# Shaping a minibinder for a Bacteroidales deaminase-reductase domain

The surface this binder covers is mostly loop and helix, with aromatic and other nonpolar side chains set among charged ones. It belongs to a bacterial bifunctional deaminase-reductase C-terminal domain-containing protein from Bacteroidales. The binder has 65 residues and meets it with two helices.

Target sequence: MAKIQLLAILSMDGCLADMKTEGRWWLRPDCHGISDIYNKATFELSPDYSMTTLIAEHEKQDDNTVYLIEATHQNADFINALLNMRIVDEIIIYTVPFIAGTGFFLFQKKLPISYWKLTEQKSMPGALRHIYRKVDVEDN

Starting binder: SREAEIRRLEQEIIRRYKEALTRRIREIEAANPGDFVKAWEEIKRARLESSRAAFDELRAFRRSQ

The predicted pose of the binder on its target:
């Protein structure tokens, strides 16, 4: 089965961030493992991909294909649609060290509750990386 | 089996685009020595373009089967 990965760079309080904010670099592609994430992906998604096509690809018995999407302000609605459809298999979160307060929260309040297994916790220069794998409908 | 051969051909399409993308990334890095911001922006564009082209070719291949 193909895997859909979400990559997100977030403030401590869950708001969208970037590799660089207000002249301050949080992450570099060459030393925070971001290039490796992109290199392992088979396809990079954008909002112009058909949901019907993605659902069909997700159901195929091909466990080598990886679809990656990085969260941005422009694609947040598409990402929340993917989460609502429960086809996101893995979430990679880089937490960068600031509190946005009234920033842009990636995970929209209308999302249904979902449970995830922490599969990686890694300390990096000026950031933390957590990888969460989707848990099927089971008790925690 | 026929299904295994189709899958092999699909992986060959993906491999070709990934190899071409790897070469393109190296070219972008070489053209922007020391300017990792500009290189990264160009690499992101190249990845999206490569992904769309590979995905479209893969879909066309599947329709022909």
């Amino acid at each position: 089965m193909a895997k859909i990965q979400l990559l997100a760079i977030l403030s401590m309080d869950g708001c969208l961030a970037d590799m660089k904010t207000e002249g301050r670099w949080w992450l570099r592609p060459d030393c925070h493992g971001i290039s490796d994430i992109y290199n392992k992906a088979t396809f990079e998604l954008s909002p112009d991909y058909s949901m019907t096509t993605l659902i069909a690809e997700h159901e195929k018995q091909d466990d080598n294909t990886v679809y990656l999407i990085e969260a941005t302000h422009q694609n947040a609605d598409f990402i929340n649609a993917l989460l609502n459809m429960r086809i996101v298999d893995e979430i990679i979160i880089y937490t960068v060290p600031f509190i946005a307060g009234t920033g842009f929260f990636l995970f929209q309040k209308k999302l249904p509750i979902s449970y995830w297994k922490l599969t990686e916790q890694k300390s990096m220069p000026g950031a933390l990386r957590h990888i969460y794998r989707k848990v099927d409908v089971e008790d925690n | 089996s026929r299904e295994a051969e189709i899958r092999r051909l699909e992986q060959e399409i993906i491999r070709r685009y990934k190899e071409a993308l790897t070469r393109r990334i190296r070219e972008i890095e070489a053209a922007n020595p020391g300017d990792f911001v500009k290189a990264w922006e160009e690499i992101k564009r190249a990845r999206l373009e490569s992904s769309r082209a590979a995905f479209d070719e893969l879909r066309a291949f599947r329709r022909s089967q």

All structures and binding outcomes here are computed, not measured. Mutations are always in the binder, and each mutant is built from and compared with the best design so far.

## 1. F55->V

F55, on helix 2, rests against target F43, Y49, T53 and Y67. Does the F55->V mutant bind more tightly than the starting design?

Result: Yes, it is predicted to bind more tightly, and V55 is kept. Valine reaches only target F43 and Y49, but binder K18, F36 and R52 gain contacts with target T42, P29 and S46, respectively. The smaller side chain may let the binder settle differently.

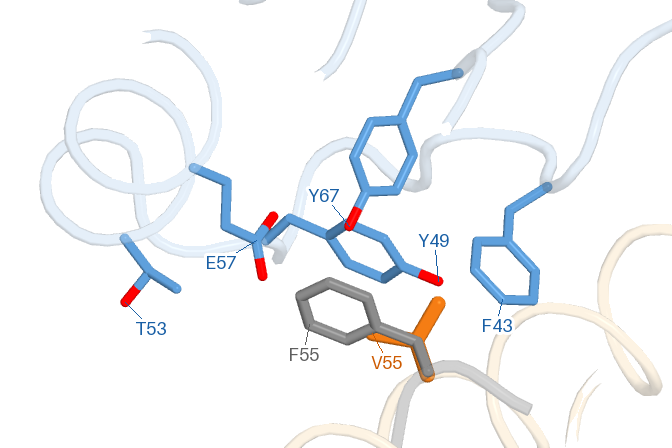
F55->V near target F43, Y49, T53 and Y67, with the old side chain gray, the new one orange and target residues blue. Only one of the repeated predictions is pictured each time, with dashes for its possible hydrogen bonds; only those that persist from model to model count as bonds in the text.

## 2. Y17->H

Y17, on helix 1, has no consistent contact with the target. Is the Y17->H mutant worse at binding than the best design so far?

Result: Yes, far worse in the prediction, so Y17 stays. Histidine also finds no partner, and binder R62 loses a salt bridge to target D63. The contacts do not explain so large a drop.

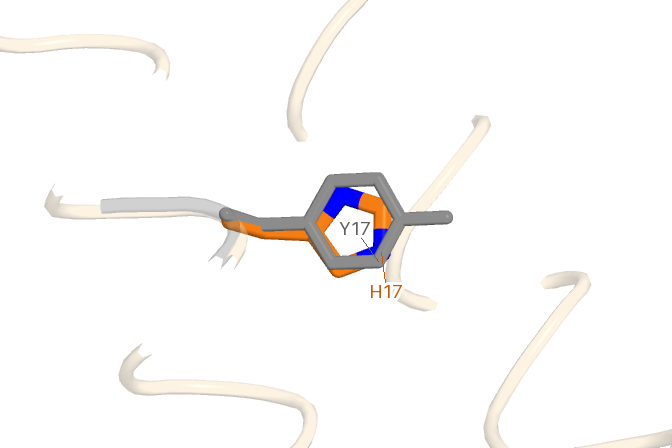
Y17->H, with no target residue near enough to draw.

## 3. S51->G

S51, on helix 2, sits against target F43 and E44 and hydrogen-bonds to the latter's backbone. Would S51->G be a gain or a loss for binding?

Result: A large predicted loss, so S51 stays. Glycine trades those contacts for a backbone hydrogen bond to target Y49, and binder I14 and K18 lose contacts too. Removing the hydroxyl probably costs an anchor, and glycine may loosen the helix.

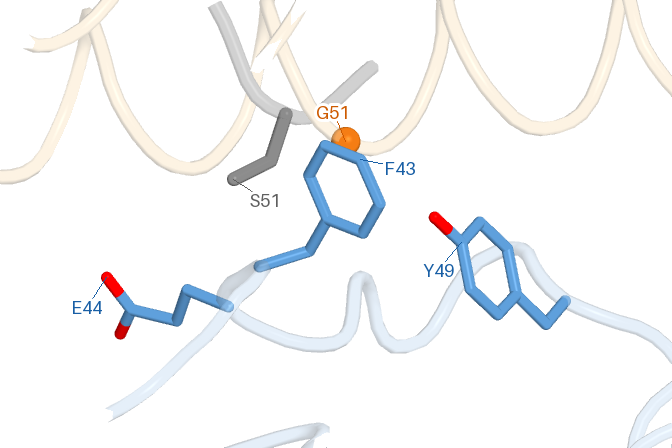
S51->G beside target F43, E44 and Y49.

## 4. R47->E, L48->K and L58->A

On helix 2, R47 lies against target Y38 and E44 and hydrogen-bonds to N39. L48 grazes target E44 and L45, and L58 meets target F43. Do R47->E, L48->K and L58->A tighten binding?

Result: No; predicted binding is far weaker, and the mutant is dropped. It cannot be placed reliably on the target. A negative charge near target E44 or less cover for F43 could be responsible.

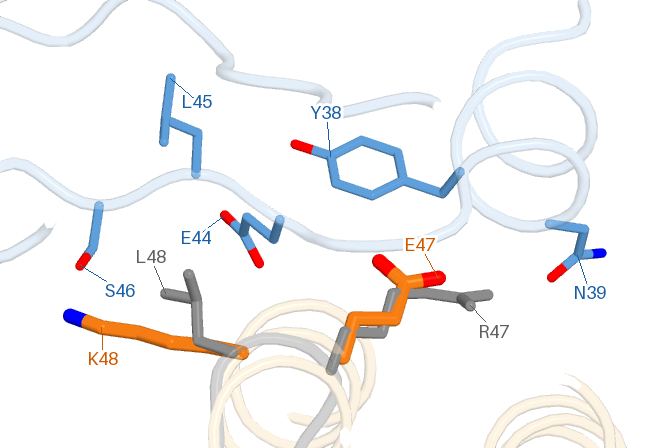
R47->E and L48->K near target Y38, N39, E44 and L45.

## 5. F36->L, W40->Y and S51->N

On helix 2, F36 touches target W25 and P29, W40 nestles among target M19, P29, I34 and Y38, and S51 holds target F43 and E44. Is a mutant with F36->L, W40->Y and S51->N worse at binding?

Result: Yes, it is computed to be much worse and is discarded. No trustworthy bound arrangement emerges. Shrinking the aromatics may leave gaps, or asparagine may crowd the serine site.

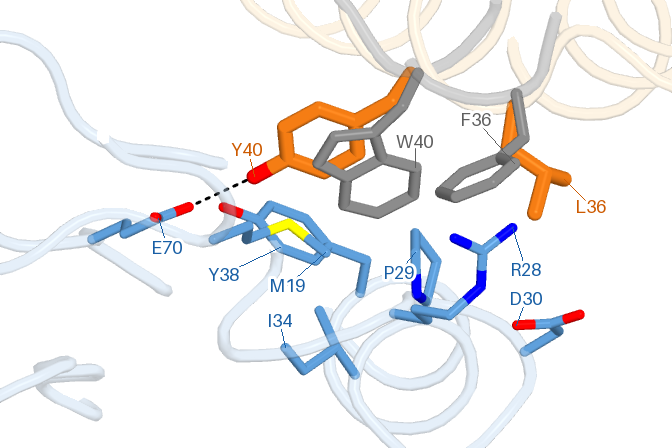
W40->Y and F36->L near target M19, R28, P29, I34 and Y38.

## 6. V55->F, R59->H and R62->V

Late in helix 2, V55 touches target F43 and Y49. R59 meets target T53 and pairs with E57, while R62 pairs with target D63 near the like-charged K60. Would V55->F, R59->H and R62->V be a gain or a loss?

Result: A predicted gain, and all three carry forward. F55 regains target T53 and Y67, H59 leans on target E57, and V62 has no regular partner. Binder Y17 now engages target T42 and F43. Since valine earlier beat phenylalanine at 55, the benefit may depend on the accompanying mutations, perhaps through less repulsion from target K60.

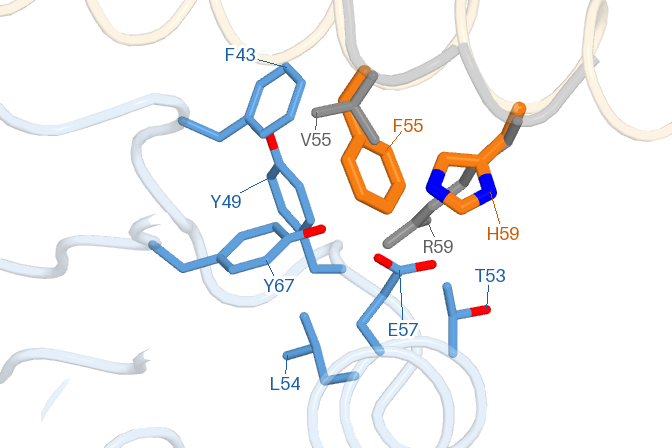
V55->F and R59->H near target F43, Y49, T53, E57 and Y67.

## 7. R47->G, A54->I and F55->L

R47 lies along target Y38 and E44, A54 on the same helix skims target F43, and F55 contacts target F43, Y49, T53 and Y67. Does a mutant with R47->G, A54->I and F55->L bind more tightly?

Result: No; modelled binding is far weaker, and none is kept. Its position on the target is uncertain. Glycine may weaken the helix, or the reshaped pair may fit poorly around target F43.

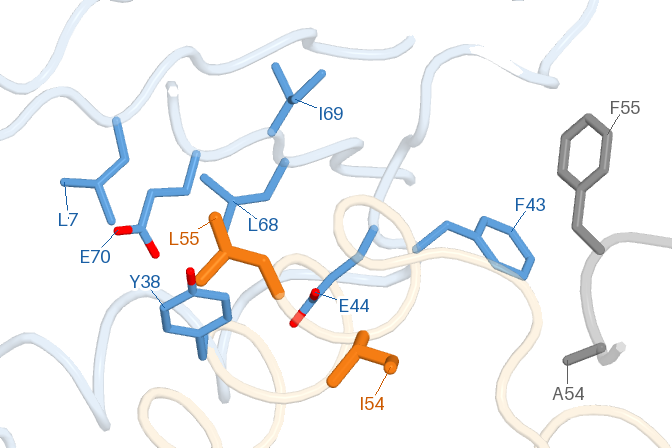
F55->L and A54->I, laid onto the earlier design's pose, near target Y38, F43, E44 and L68.

## 8. I14->M, F36->N and A54->V

I14, on helix 1, touches target T42, F36 now rests on target R28, and A54 just reaches target F43. Do I14->M, F36->N and A54->V make binding worse?

Result: Yes, far worse by prediction, and the mutant is set aside. V54 sits more fully on target F43, but M14 only brushes target T42, N36 disengages, and binder Y17 loses its contacts. These losses plausibly outweigh the added packing.

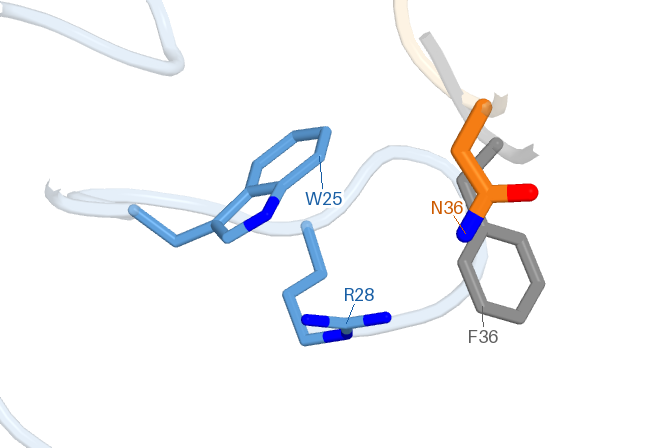
F36->N beside target W25 and R28.

## 9. V37->E

V37, early in helix 2, lies against target K20 and W25. Would V37->E be a gain or a loss?

Result: A computed loss, so V37 stays. Glutamate keeps both contacts and adds a salt bridge to target K20, but binder R47 and H59 part from target E44 and E57, respectively. The new charge pair may not repay the cost of stripping water from it.

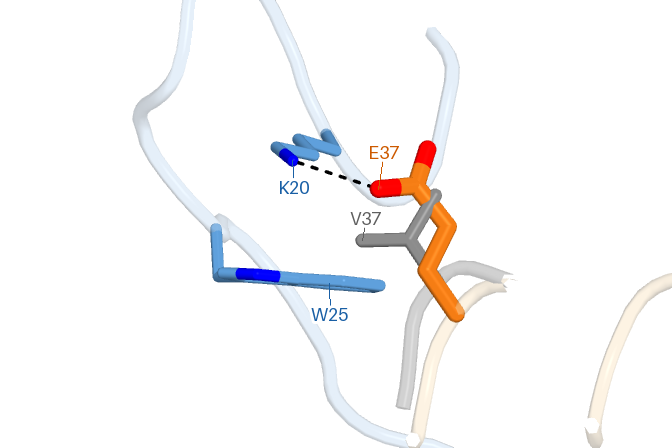
V37->E beside target K20 and W25.

## 10. K18->N, S51->M and F55->M

K18, on helix 1, hydrogen-bonds to the backbone of target A41. S51 meets target F43 and E44, and F55 meets target F43, Y49, T53 and Y67. Do K18->N, S51->M and F55->M tighten binding?

Result: No; binding is expected to be far weaker, and all three are dropped. No dependable complex is predicted. One possible cause is that methionine at 51 adds bulk while removing the hydrogen-bonding hydroxyl.

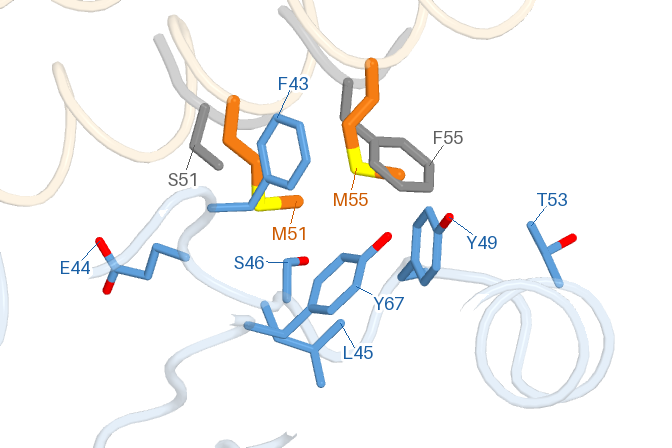
F55->M and S51->M near target F43, E44, Y49 and Y67.

## 11. V37->E, W40->E and E42->Q

V37 touches target K20 and W25, and W40 covers target M19, P29, I34 and Y38. Binder E42, also on helix 2, has no lasting target contact. Is a mutant with V37->E, W40->E and E42->Q worse at binding?

Result: Yes, much worse in the model, and it is discarded. E40 only grazes target M19 and P29, and neither E37 nor Q42 engages. Swapping a large ring for a charge on a nonpolar patch is a likely cause, though it is not tested alone.

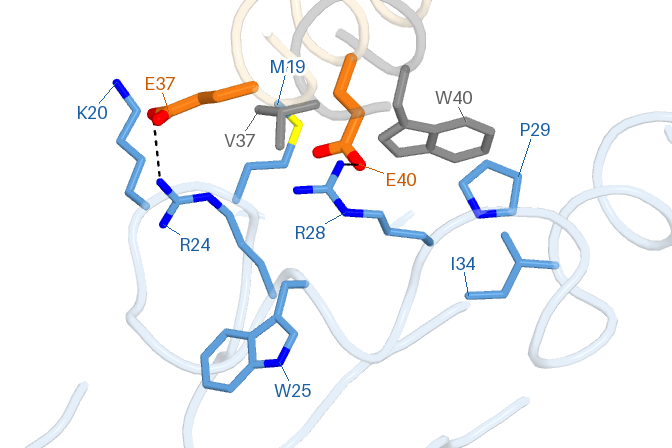
W40->E and V37->E near target M19, K20, W25, P29 and I34.

## 12. R23->P, F36->P and D56->E

F36 rests on target R28, while R23 on helix 1 and D56 on helix 2 lack regular target partners. Would R23->P, F36->P and D56->E be a gain or a loss?

Result: Neither one; predicted binding is about the same, and the mutant is not adopted. P36 touches target W25. Contacts gained elsewhere, such as binder K44 with target Y38, may offset those lost, such as binder L58 with target F43.

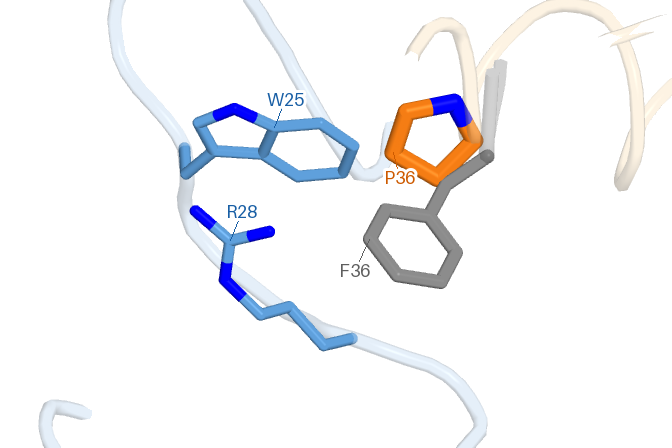
F36->P beside target W25 and R28.

## 13. V37->E, H59->M and V62->K

V37 contacts target K20 and W25, H59 leans on target E57, and V62 has no consistent partner. Does a mutant with V37->E, H59->M and V62->K bind more tightly?

Result: Yes, tighter binding is predicted, and all three carry forward. E37 forms a salt bridge with target K20, and M59 lies across target T53 and E57. K62 pairs with target E57, although it sits near the like-charged K60. Because V37->E alone is a loss, the gain probably comes from M59, K62 or the combination.

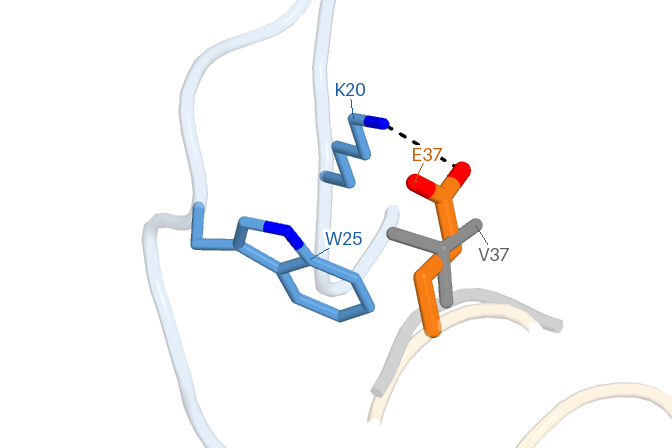
V37->E with target K20 and W25.

## 14. F36->P

F36 now lies against both W25 and R28 of the target. Is the F36->P mutant worse at binding than the best design so far?

Result: Yes, it is predicted to be worse, so F36 stays. Proline makes no lasting contact, and binder E37 loses its salt bridge to target K20. The earlier tolerance of proline, when it reached target W25, may depend on the surrounding sequence.

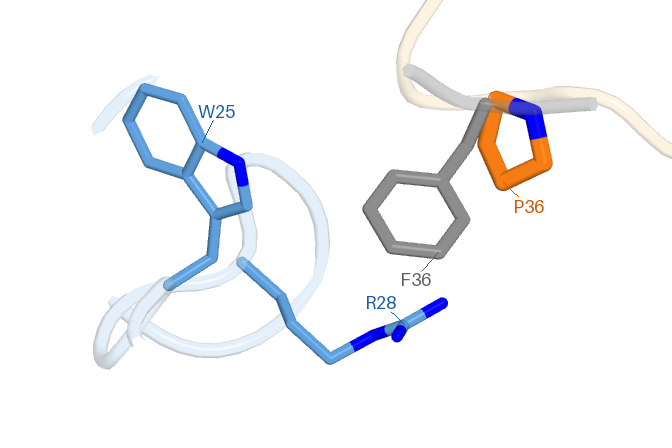
F36->P with target W25 and R28.

## 15. I14->M, K18->A and L48->F

I14 touches target T42, K18 hydrogen-bonds to the backbones of target N39 and A41, and L48 skims target E44, L45 and S46. Would I14->M, K18->A and L48->F be a gain or a loss?

Result: A large computed loss, and none is kept. M14 shifts to target F43 and F48 meets target S46, but A18 holds nothing and binder Y17 lets go. Losing helix 1's hydrogen bonds to the target backbone probably contributes.

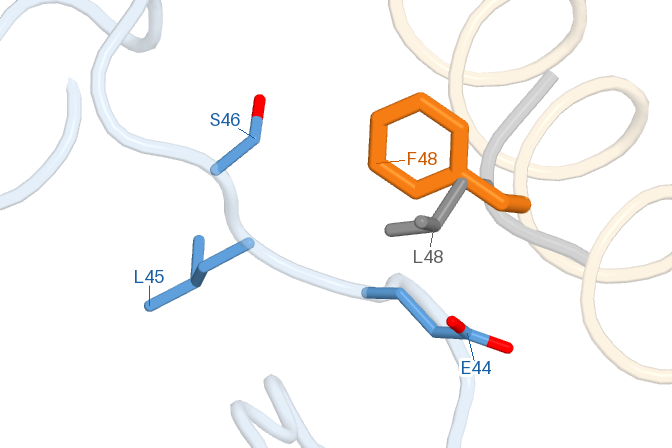
L48->F near target E44, L45 and S46.

## 16. R47->W

R47 runs along target Y38 and E44 and hydrogen-bonds to N39. Does the R47->W mutant bind more tightly?

Result: No; modelled binding is weaker, so R47 stays. Tryptophan touches target Y38, F43, E44 and L68 and bonds to the backbone of Y38. However, binder Y17 loses its contacts and S51 loses a hydrogen bond to target Y49, suggesting that the bulky ring disturbs its neighbors.

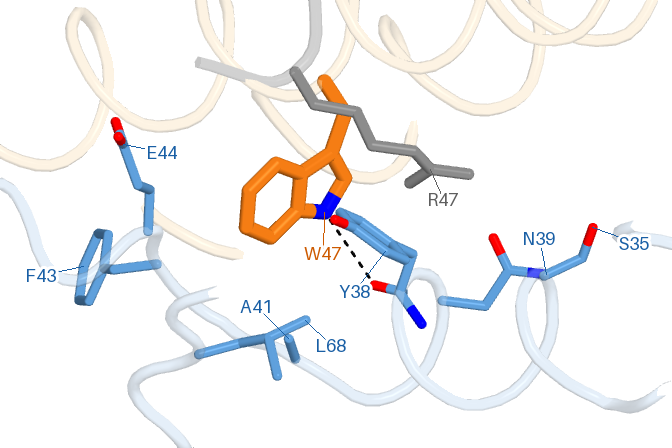
R47->W among target Y38, N39, F43, E44 and L68.

## 17. Y17->L, F55->V and M59->N

Y17 bonds to the backbone of target T42 and touches F43. F55 meets target F43, Y49, T53 and Y67, and M59 covers target T53 and E57. Do Y17->L, F55->V and M59->N make binding worse?

Result: Yes, far worse by prediction, and the mutant is dropped. It has no reliable placement on the target. Since F55->V helps in the starting design, the cause may lie in the other mutations or in valine's changed surroundings.

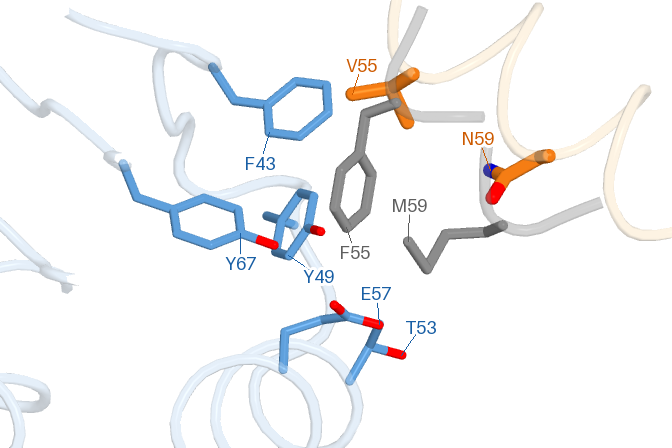
F55->V and M59->N near target F43, Y49, T53, E57 and Y67.

## What this target wants from a binder

The best design overall is mutant 13, predicted to bind far better than the start and with a confidently modelled interface. Its net mutations are V37->E, R59->M and R62->K.

Final binder: SREAEIRRLEQEIIRRYKEALTRRIREIEAANPGDFEKAWEEIKRARLESSRAAFDELMAFKRSQ

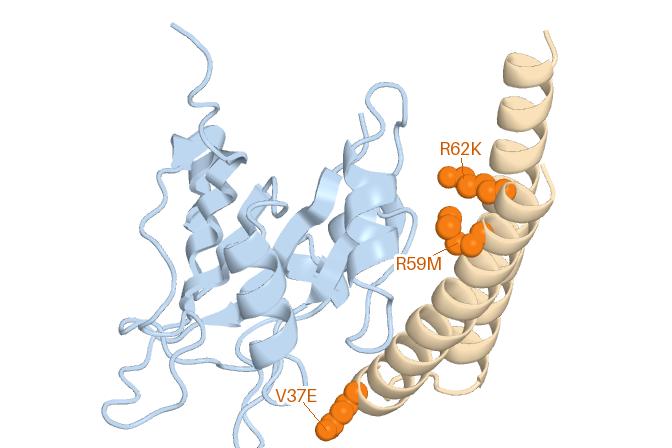
The final complex, with the target pale blue, the binder pale orange and side chains that differ from the start as orange spheres.

The predictions favor a helix 2 that covers two nonpolar patches. Aromatic F36 and W40 suit the one around target W25, P29 and I34, while F55 and L58 cover the one around target F43. Valine can also serve at 55, depending on context. Between the patches, the predictions favor a small hydrogen-bonding serine at 51 and arginine over tryptophan at 47.

On helix 1, they favor Y17 and K18, whose side chains can hydrogen-bond to the target backbone. At the edges, binder E37, M59 and K62 are favored as a set, supplying opposite charges for target K20 and E57 and a flexible nonpolar chain for target T53.

The predictions argue against glycine at 51, histidine at 17 and, in the final context, proline at 36. Combined mutants also suggest avoiding a charge at 40, bulk at 51 and short side chains at 18. An added salt bridge or a larger ring can still lower predicted binding when contacts elsewhere are lost.